Editing a minibinder against a GIY-YIG nuclease family protein

The target is a GIY-YIG nuclease family protein from Pseudomonadota.

Target sequence: MYVLKPGVKADPHRQWSLPDRIFFGYGACHILAGVFLDQPPLPGFYAERVIPAGSFLGYHVYLTNGVIAFDYHGYSILDRLLEHHKRVWSRQYDGWLCAIRRVDFNLLSTADLNKRQMRGPDQYLHDPIPRARRFIEQRDHANASAKALASA

Starting binder: MIEEIDFDITKEELLALRNKFYEFDVFKNDDGLTEVFAVNDDDDVFVYYFDDDGKLKMLFVFINGKDYVYELE

In silico complex, binder last:
């Protein structure tokens, strides 16, 4: 038996030591999205933000072309990703609601990110930009996006 | 509901359970571990990391808006 470890986002060394998928799913989703948009592997993608109402948690940033999405899940059907996110947070918070907004600022600008309570690329233990690029480049994007569409 | 996590599961045993998950993705990462990303019908997220012998080294669980990291010996 081993002890359940608490969340690691407050400790930069613990956060940085997480595997890439977890790192970009839990504290750096906006960095992944910003790097995707800087050198897009597929055309027609833009970023959107999930902005929880009031004091609810559940903030998220993902890429989409209106049909499929890209985030730490990889490629998925946009509606399915959003329904998954809503179900997860509705179980934690009664009446969980959010707004969906298209991102209209630079997701790799520390100043723009800090205005929105997001960490800039220079505020991690090490540079997350080449880390995100590696996560993106590991994938065959045409094949993975087609596979996600086929699972609908 | 984390009540029945099998921390002794091998890679082969997990792969045999793929139909229990509506998302199930197997991927060799840059650290040389086999990563299995899985989402069940309750929307619990599991990320398993196996070594080359199929032994579980790390498990991440996200359930009800809370994240849990299990680092195995």
């Amino acid at each position: 038996m081993y002890v359940l470890k608490p969340g690691v986002k407050a400790d930069p060394h613990r956060q940085w030591s997480l595997p890439d998928r977890i790192f970009f799913g839990y504290g750096a989703c906006h960095i992944l999205a910003g790097v995707f948009l800087d050198q897009p592997p597929l055309p027609g993608f833009y970023a959107e933000r999930v902005i929880p109402a009031g004091s609810f948690l559940g903030y998220h940033v993902y890429l989409t072309n209106g049909v499929i999405a890209f985030d730490y899940h990889g490629y998925s059907i946009l509606d399915r990703l959003l329904e998954h996110h809503k179900r997860v947070w509705s179980r934690q918070y009664d009446g969980w609601l959010c707004a969906i907004r298209r991102v209209d600022f630079n997701l790799l600008s520390t100043a723009d990110l800090n205005k929105r309570q997001m960490r800039g690329p220079d505020q991690y233990l090490h540079d997350p930009i080449p880390r995100a690029r590696r996560f993106i480049e590991q994938r065959d994007h045409a094949n993975a996006s087609a596979k996600a569409l086929a699972s609908a | 509901m984390i009540e029945e996590i099998d921390f002794d599961i091998t890679k082969e045993e997990l792969l045999a359970l793929r139909n229990k998950f509506y998302e199930f993705d197997v991927f060799k990462n840059d650290d040389g571990l086999t990563e299995v990303f899985a989402v069940n019908d309750d929307d619990d997220v599991f990320v398993y990391y196996f070594d080359d012998d199929g032994k579980l080294k790390m498990l991440f669980v996200f359930i009800n808006g809370k994240d849990y990291v299990y680092e195995l010996e």

Nothing here was measured; every structure and outcome is a computed prediction.

The first step edits the starting binder, our initial reference: F to E at position 27 and D to P at position 30. Both old residues touch target Q138. The pair is predicted to strengthen binding and becomes the reference. Binder P30 still meets Q138, while E27 forms salt bridges with target R21 and R139, suggesting that an acid suits this basic patch.

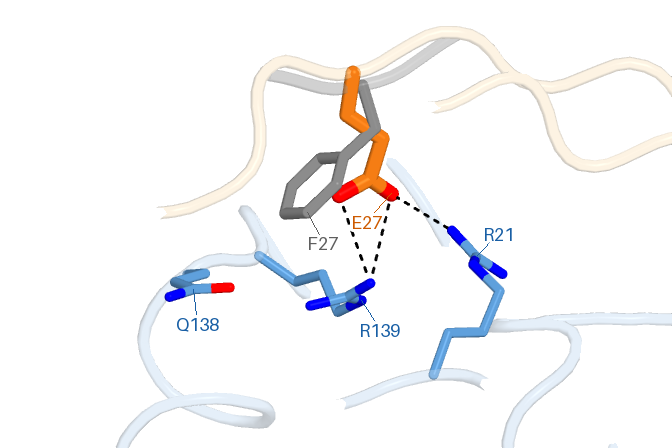
F to E at position 27 near target R21, Q138 and R139, with the old side chain gray, the new orange and target residues blue. Here and below, any dashes link polar atoms that lie close in one sampled model; the text goes by what most predictions agree on, which may be fewer bonds.

Next come N to G at position 64, which touches target R91, and V to L at position 69, which contacts target K5, R14 and L18. Predicted binding is about the same, so neither is kept. Both new residues only graze the target, a loss perhaps offset by a salt bridge from binder D44 to R91.

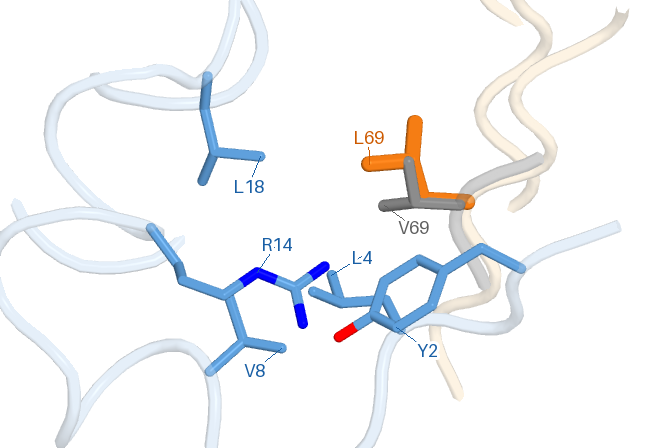
V to L at position 69, with target Y2, L4, R14 and L18.

Step three makes N to A at position 64, beside target R91, and D to E at position 67, which hydrogen-bonds to the backbone of target V8. The variant is predicted to bind better and replaces the reference. The alanine stays against R91, which binder D44 now bridges. The longer acid reaches target K9 and Y26, a possible source of the gain.

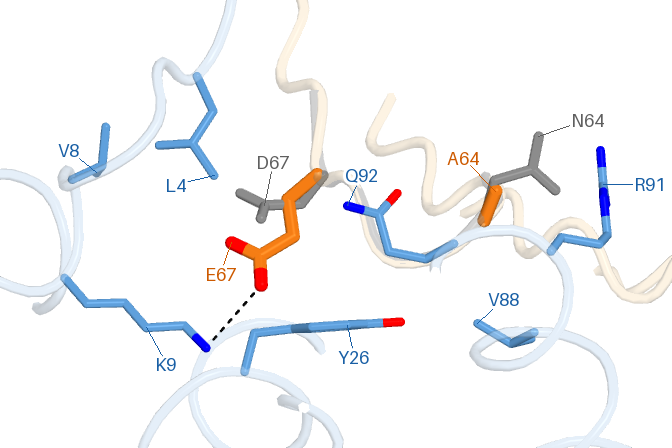
N to A at position 64 and D to E at position 67, with target K9, Y26 and R91.

Step four tries F to R at position 7, against target M1, and F to Y at position 60, against target I22 and Y26. This is predicted to weaken binding greatly, and the reference stands. The binder shifts, the arginine finds no stable partner, and the tyrosine meets target P19 instead. Both sites may prefer nonpolar groups.

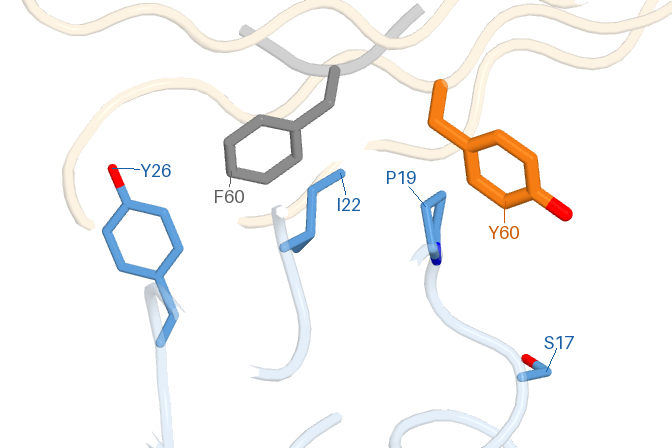
F to Y at position 60, with target P19, I22 and Y26.

Step five pairs E to D at position 4, which has no lasting target contact, with V to I at position 47, which grazes target R21. Binding is predicted to strengthen, and both carry forward. The aspartate remains free, while isoleucine's extra carbon probably fills a gap, as it now rests on R21.

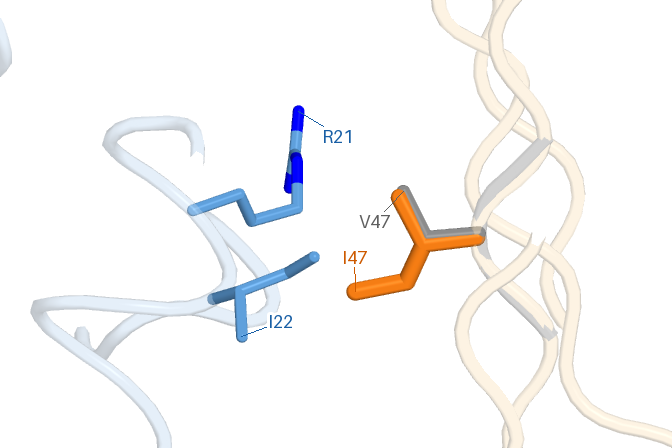
V to I at position 47, with target R21 and I22.

Step six introduces A to Y at position 64, beside target R91, and E to W at position 67, which contacts target K9 and Y26. Predicted to bind worse, the variant is dropped. The tyrosine still touches R91, and the tryptophan meets target L4, I22, Y26 and Y72. That added surface may not repay the lost K9 salt bridge.

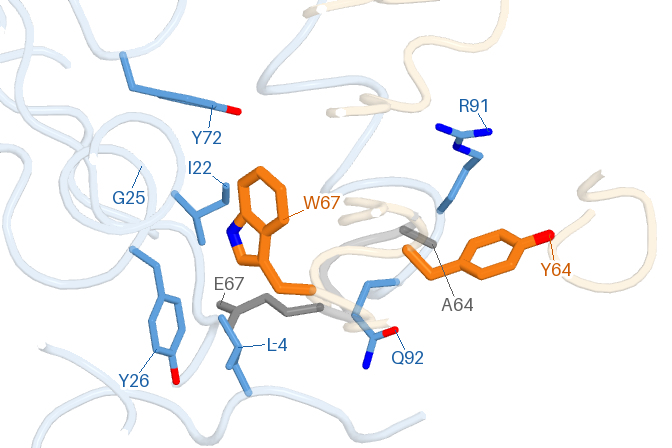
A to Y at position 64 and E to W at position 67, with target L4, Y26 and R91.

Step seven combines K to Q at position 57, off the interface, with V to L at position 69, against target L18. Together they are predicted to strengthen binding, and both are kept. The glutamine stays free, but the leucine touches target K5 and L18 and pairs backbones with K5, plausibly securing the binder's last strand. The same leucine brought no gain in step two, so its surroundings seem to matter.

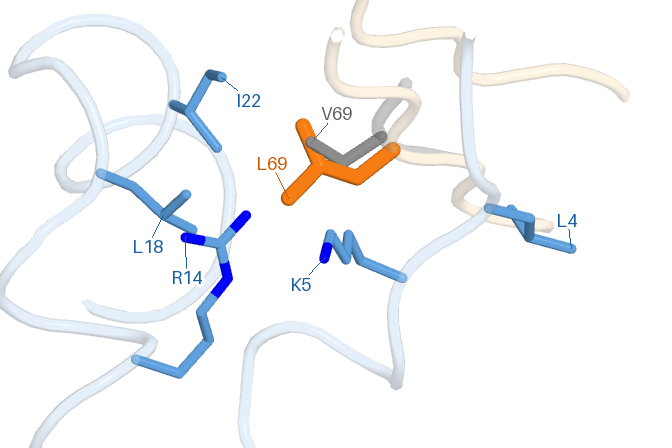
V to L at position 69, with target K5 and L18.

Step eight makes D to I at position 43, which bonds to target H84 and R87, and A to M at position 64, beside target R91. Much weaker binding is predicted, so both are discarded. The methionine keeps the R91 contact. The isoleucine lies against target H84, R87 and V88 but cannot supply the acid's hydrogen bond or salt bridge, a likely cost.

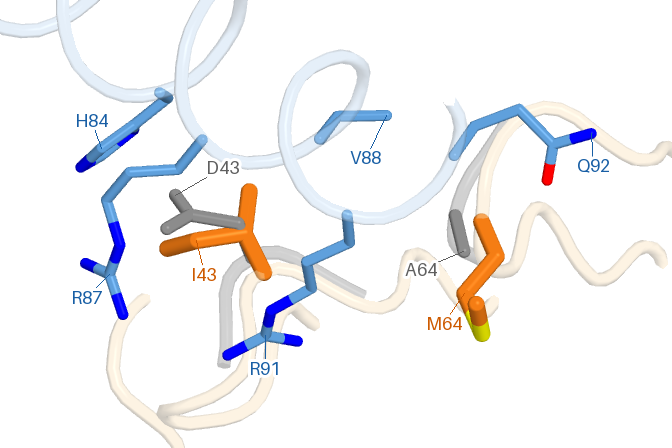
D to I at position 43 and A to M at position 64, with target H84, R87 and R91.

In step nine, the edits are Y to E at position 22, which touches target R80 and hydrogen-bonds to H84, and F to Y at position 37, against target R21, Y72 and H73. The result is predicted to bind far worse and is set aside. The glutamate holds no contact, and the new tyrosine hydrogen-bonds to H73 but leaves Y72. Binder E23 loses its own H73 bond, so the hydroxyl may merely replace an existing interaction.

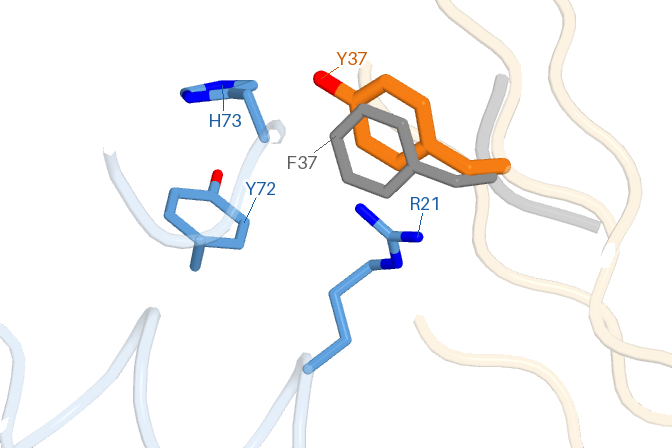
F to Y at position 37, with target R21, Y72 and H73.

Step ten tests Y to I at position 49, over target P19 and I22, and L to W at position 56, against target Y2. These are predicted to weaken binding sharply, and neither stays. The tryptophan preserves the Y2 contacts, whereas the isoleucine reaches only P19, suggesting that a ring spans this patch better.

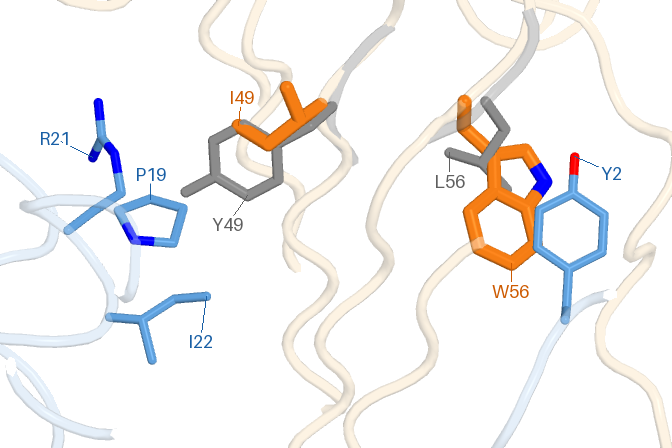
Y to I at position 49 and L to W at position 56, with target Y2, P19 and I22.

Step eleven brings D to Y at position 41, whose backbone bonds to target R87, and E to M at position 71, which contacts target V3, K5 and R14. Predicted binding is essentially unchanged, and the reference holds. The backbone bonds survive, which may explain the tolerance, although the R14 salt bridge disappears.

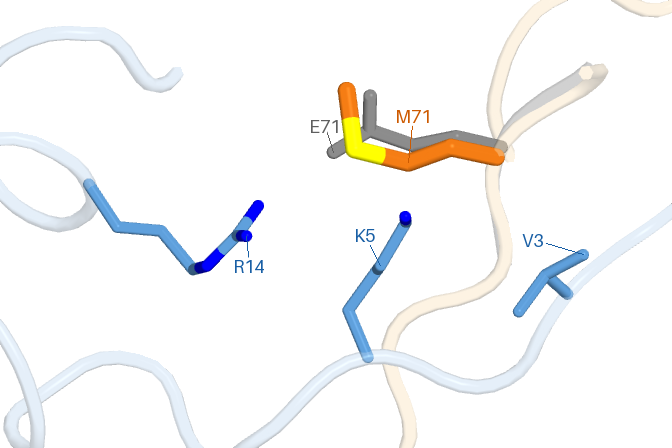
E to M at position 71, with target V3, K5 and R14.

Step twelve makes M to F at position 58, on target P19, and L to F at position 72, on target M1 and Y2. The pair is predicted to weaken binding and is dropped. Both rings keep those partners, and the first adds target I22. However, binder L56 loses Y2, so the bulk may disturb neighbouring contacts.

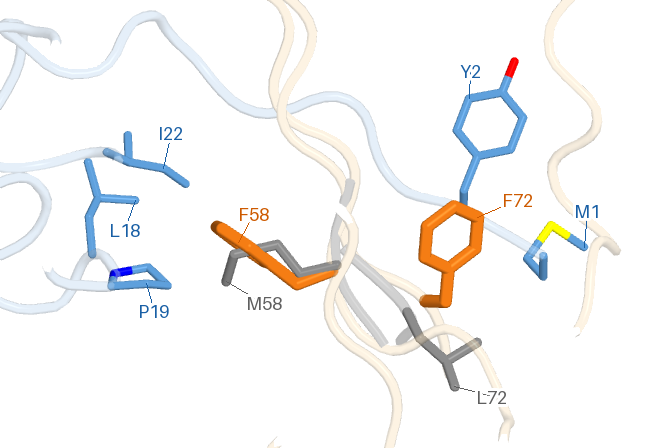
M to F at position 58 and L to F at position 72, with target M1, Y2, P19 and I22.

Step thirteen tries M to K at position 58, on target P19, and K to Q at position 66, which brushes target Q92. The variant is predicted to bind much worse and is not kept. The binder shifts, and neither new residue holds a contact. A charge probably suits the nonpolar P19 site poorly.

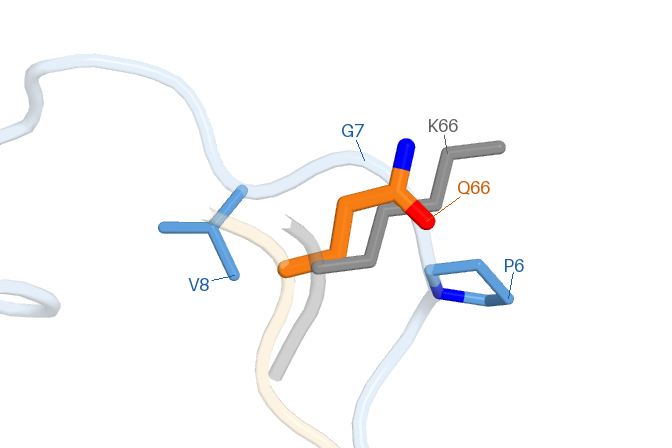
K to Q at position 66, with target P6, G7 and V8 and the reference laid onto the variant's pose.

Step fourteen joins F to W at position 7, against target Y2, with L to P at position 69, which touches target L18 and pairs backbones with K5. Far weaker binding is predicted, and the reference remains. The variant cannot be placed reliably, so its contacts are unknown. Proline lacks a backbone NH and may disrupt the strand.

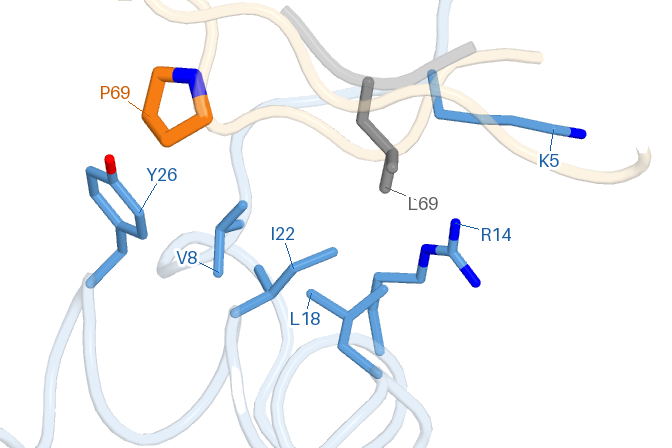
L to P at position 69, laid onto the reference's pose, with target K5 and L18.

Step fifteen makes E to D at position 35, salt-bridged to target R21, and F to I at position 60, against target I22 and Y26. The edits are predicted to weaken binding severely and are discarded. No dependable placement emerges, though both shorter side chains could plausibly fall short of their partners.

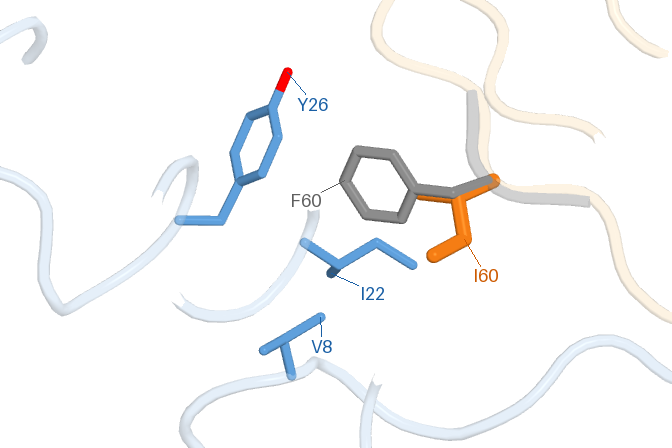
F to I at position 60, laid onto the reference's pose, with target I22 and Y26.

Step sixteen pairs M to F at position 58, on target P19, with L to S at position 72, on target M1 and Y2. This variant is predicted to bind worse and is dropped. The ring covers target L18, P19 and I22, while the serine loses M1. Both variants with this ring fare worse, which casts suspicion on it, though neither isolates it.

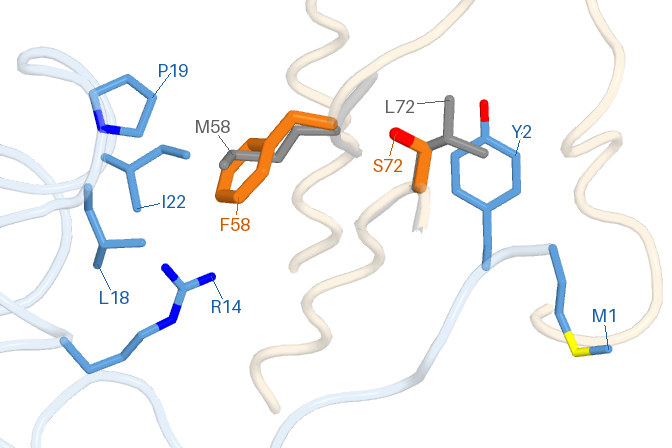
M to F at position 58 and L to S at position 72, with target M1, Y2, L18 and P19.

The best design is the reference from step seven, predicted to bind far better than the start: MIEDIDFDITKEELLALRNKFYEFDVEKNPDGLTEVFAVNDDDDVFIYYFDDDGKLQMLFVFIAGKEYLYELE

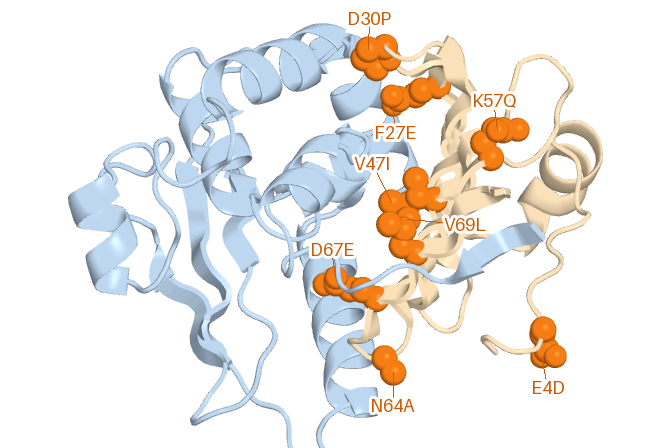
The final complex, with the target pale blue, the binder pale orange and side chains that differ from the start as orange spheres.

Because the edits came in pairs, single-position lessons are inferences. The predictions favor binder acids facing target arginines: E27 and E35 at R21, D43 at R87, and D44 at R91. They also favor binder I47 and F37 against target R21, binder Y22 at target R80 and H84, and binder Y49, M58 and F60 over the target's P19, I22 and Y26 patch. A small A64 with E67 suits the binder, as does a last strand, carrying L69 and L72, that pairs backbones with the target's first five residues.

The predictions argue against charge or a ring at binder position 58, proline at 69, removing the acid at 43, or replacing the aromatics at 7, 22, 37, 49 and 60. A larger side chain that touches more of the target does not by itself improve predicted binding.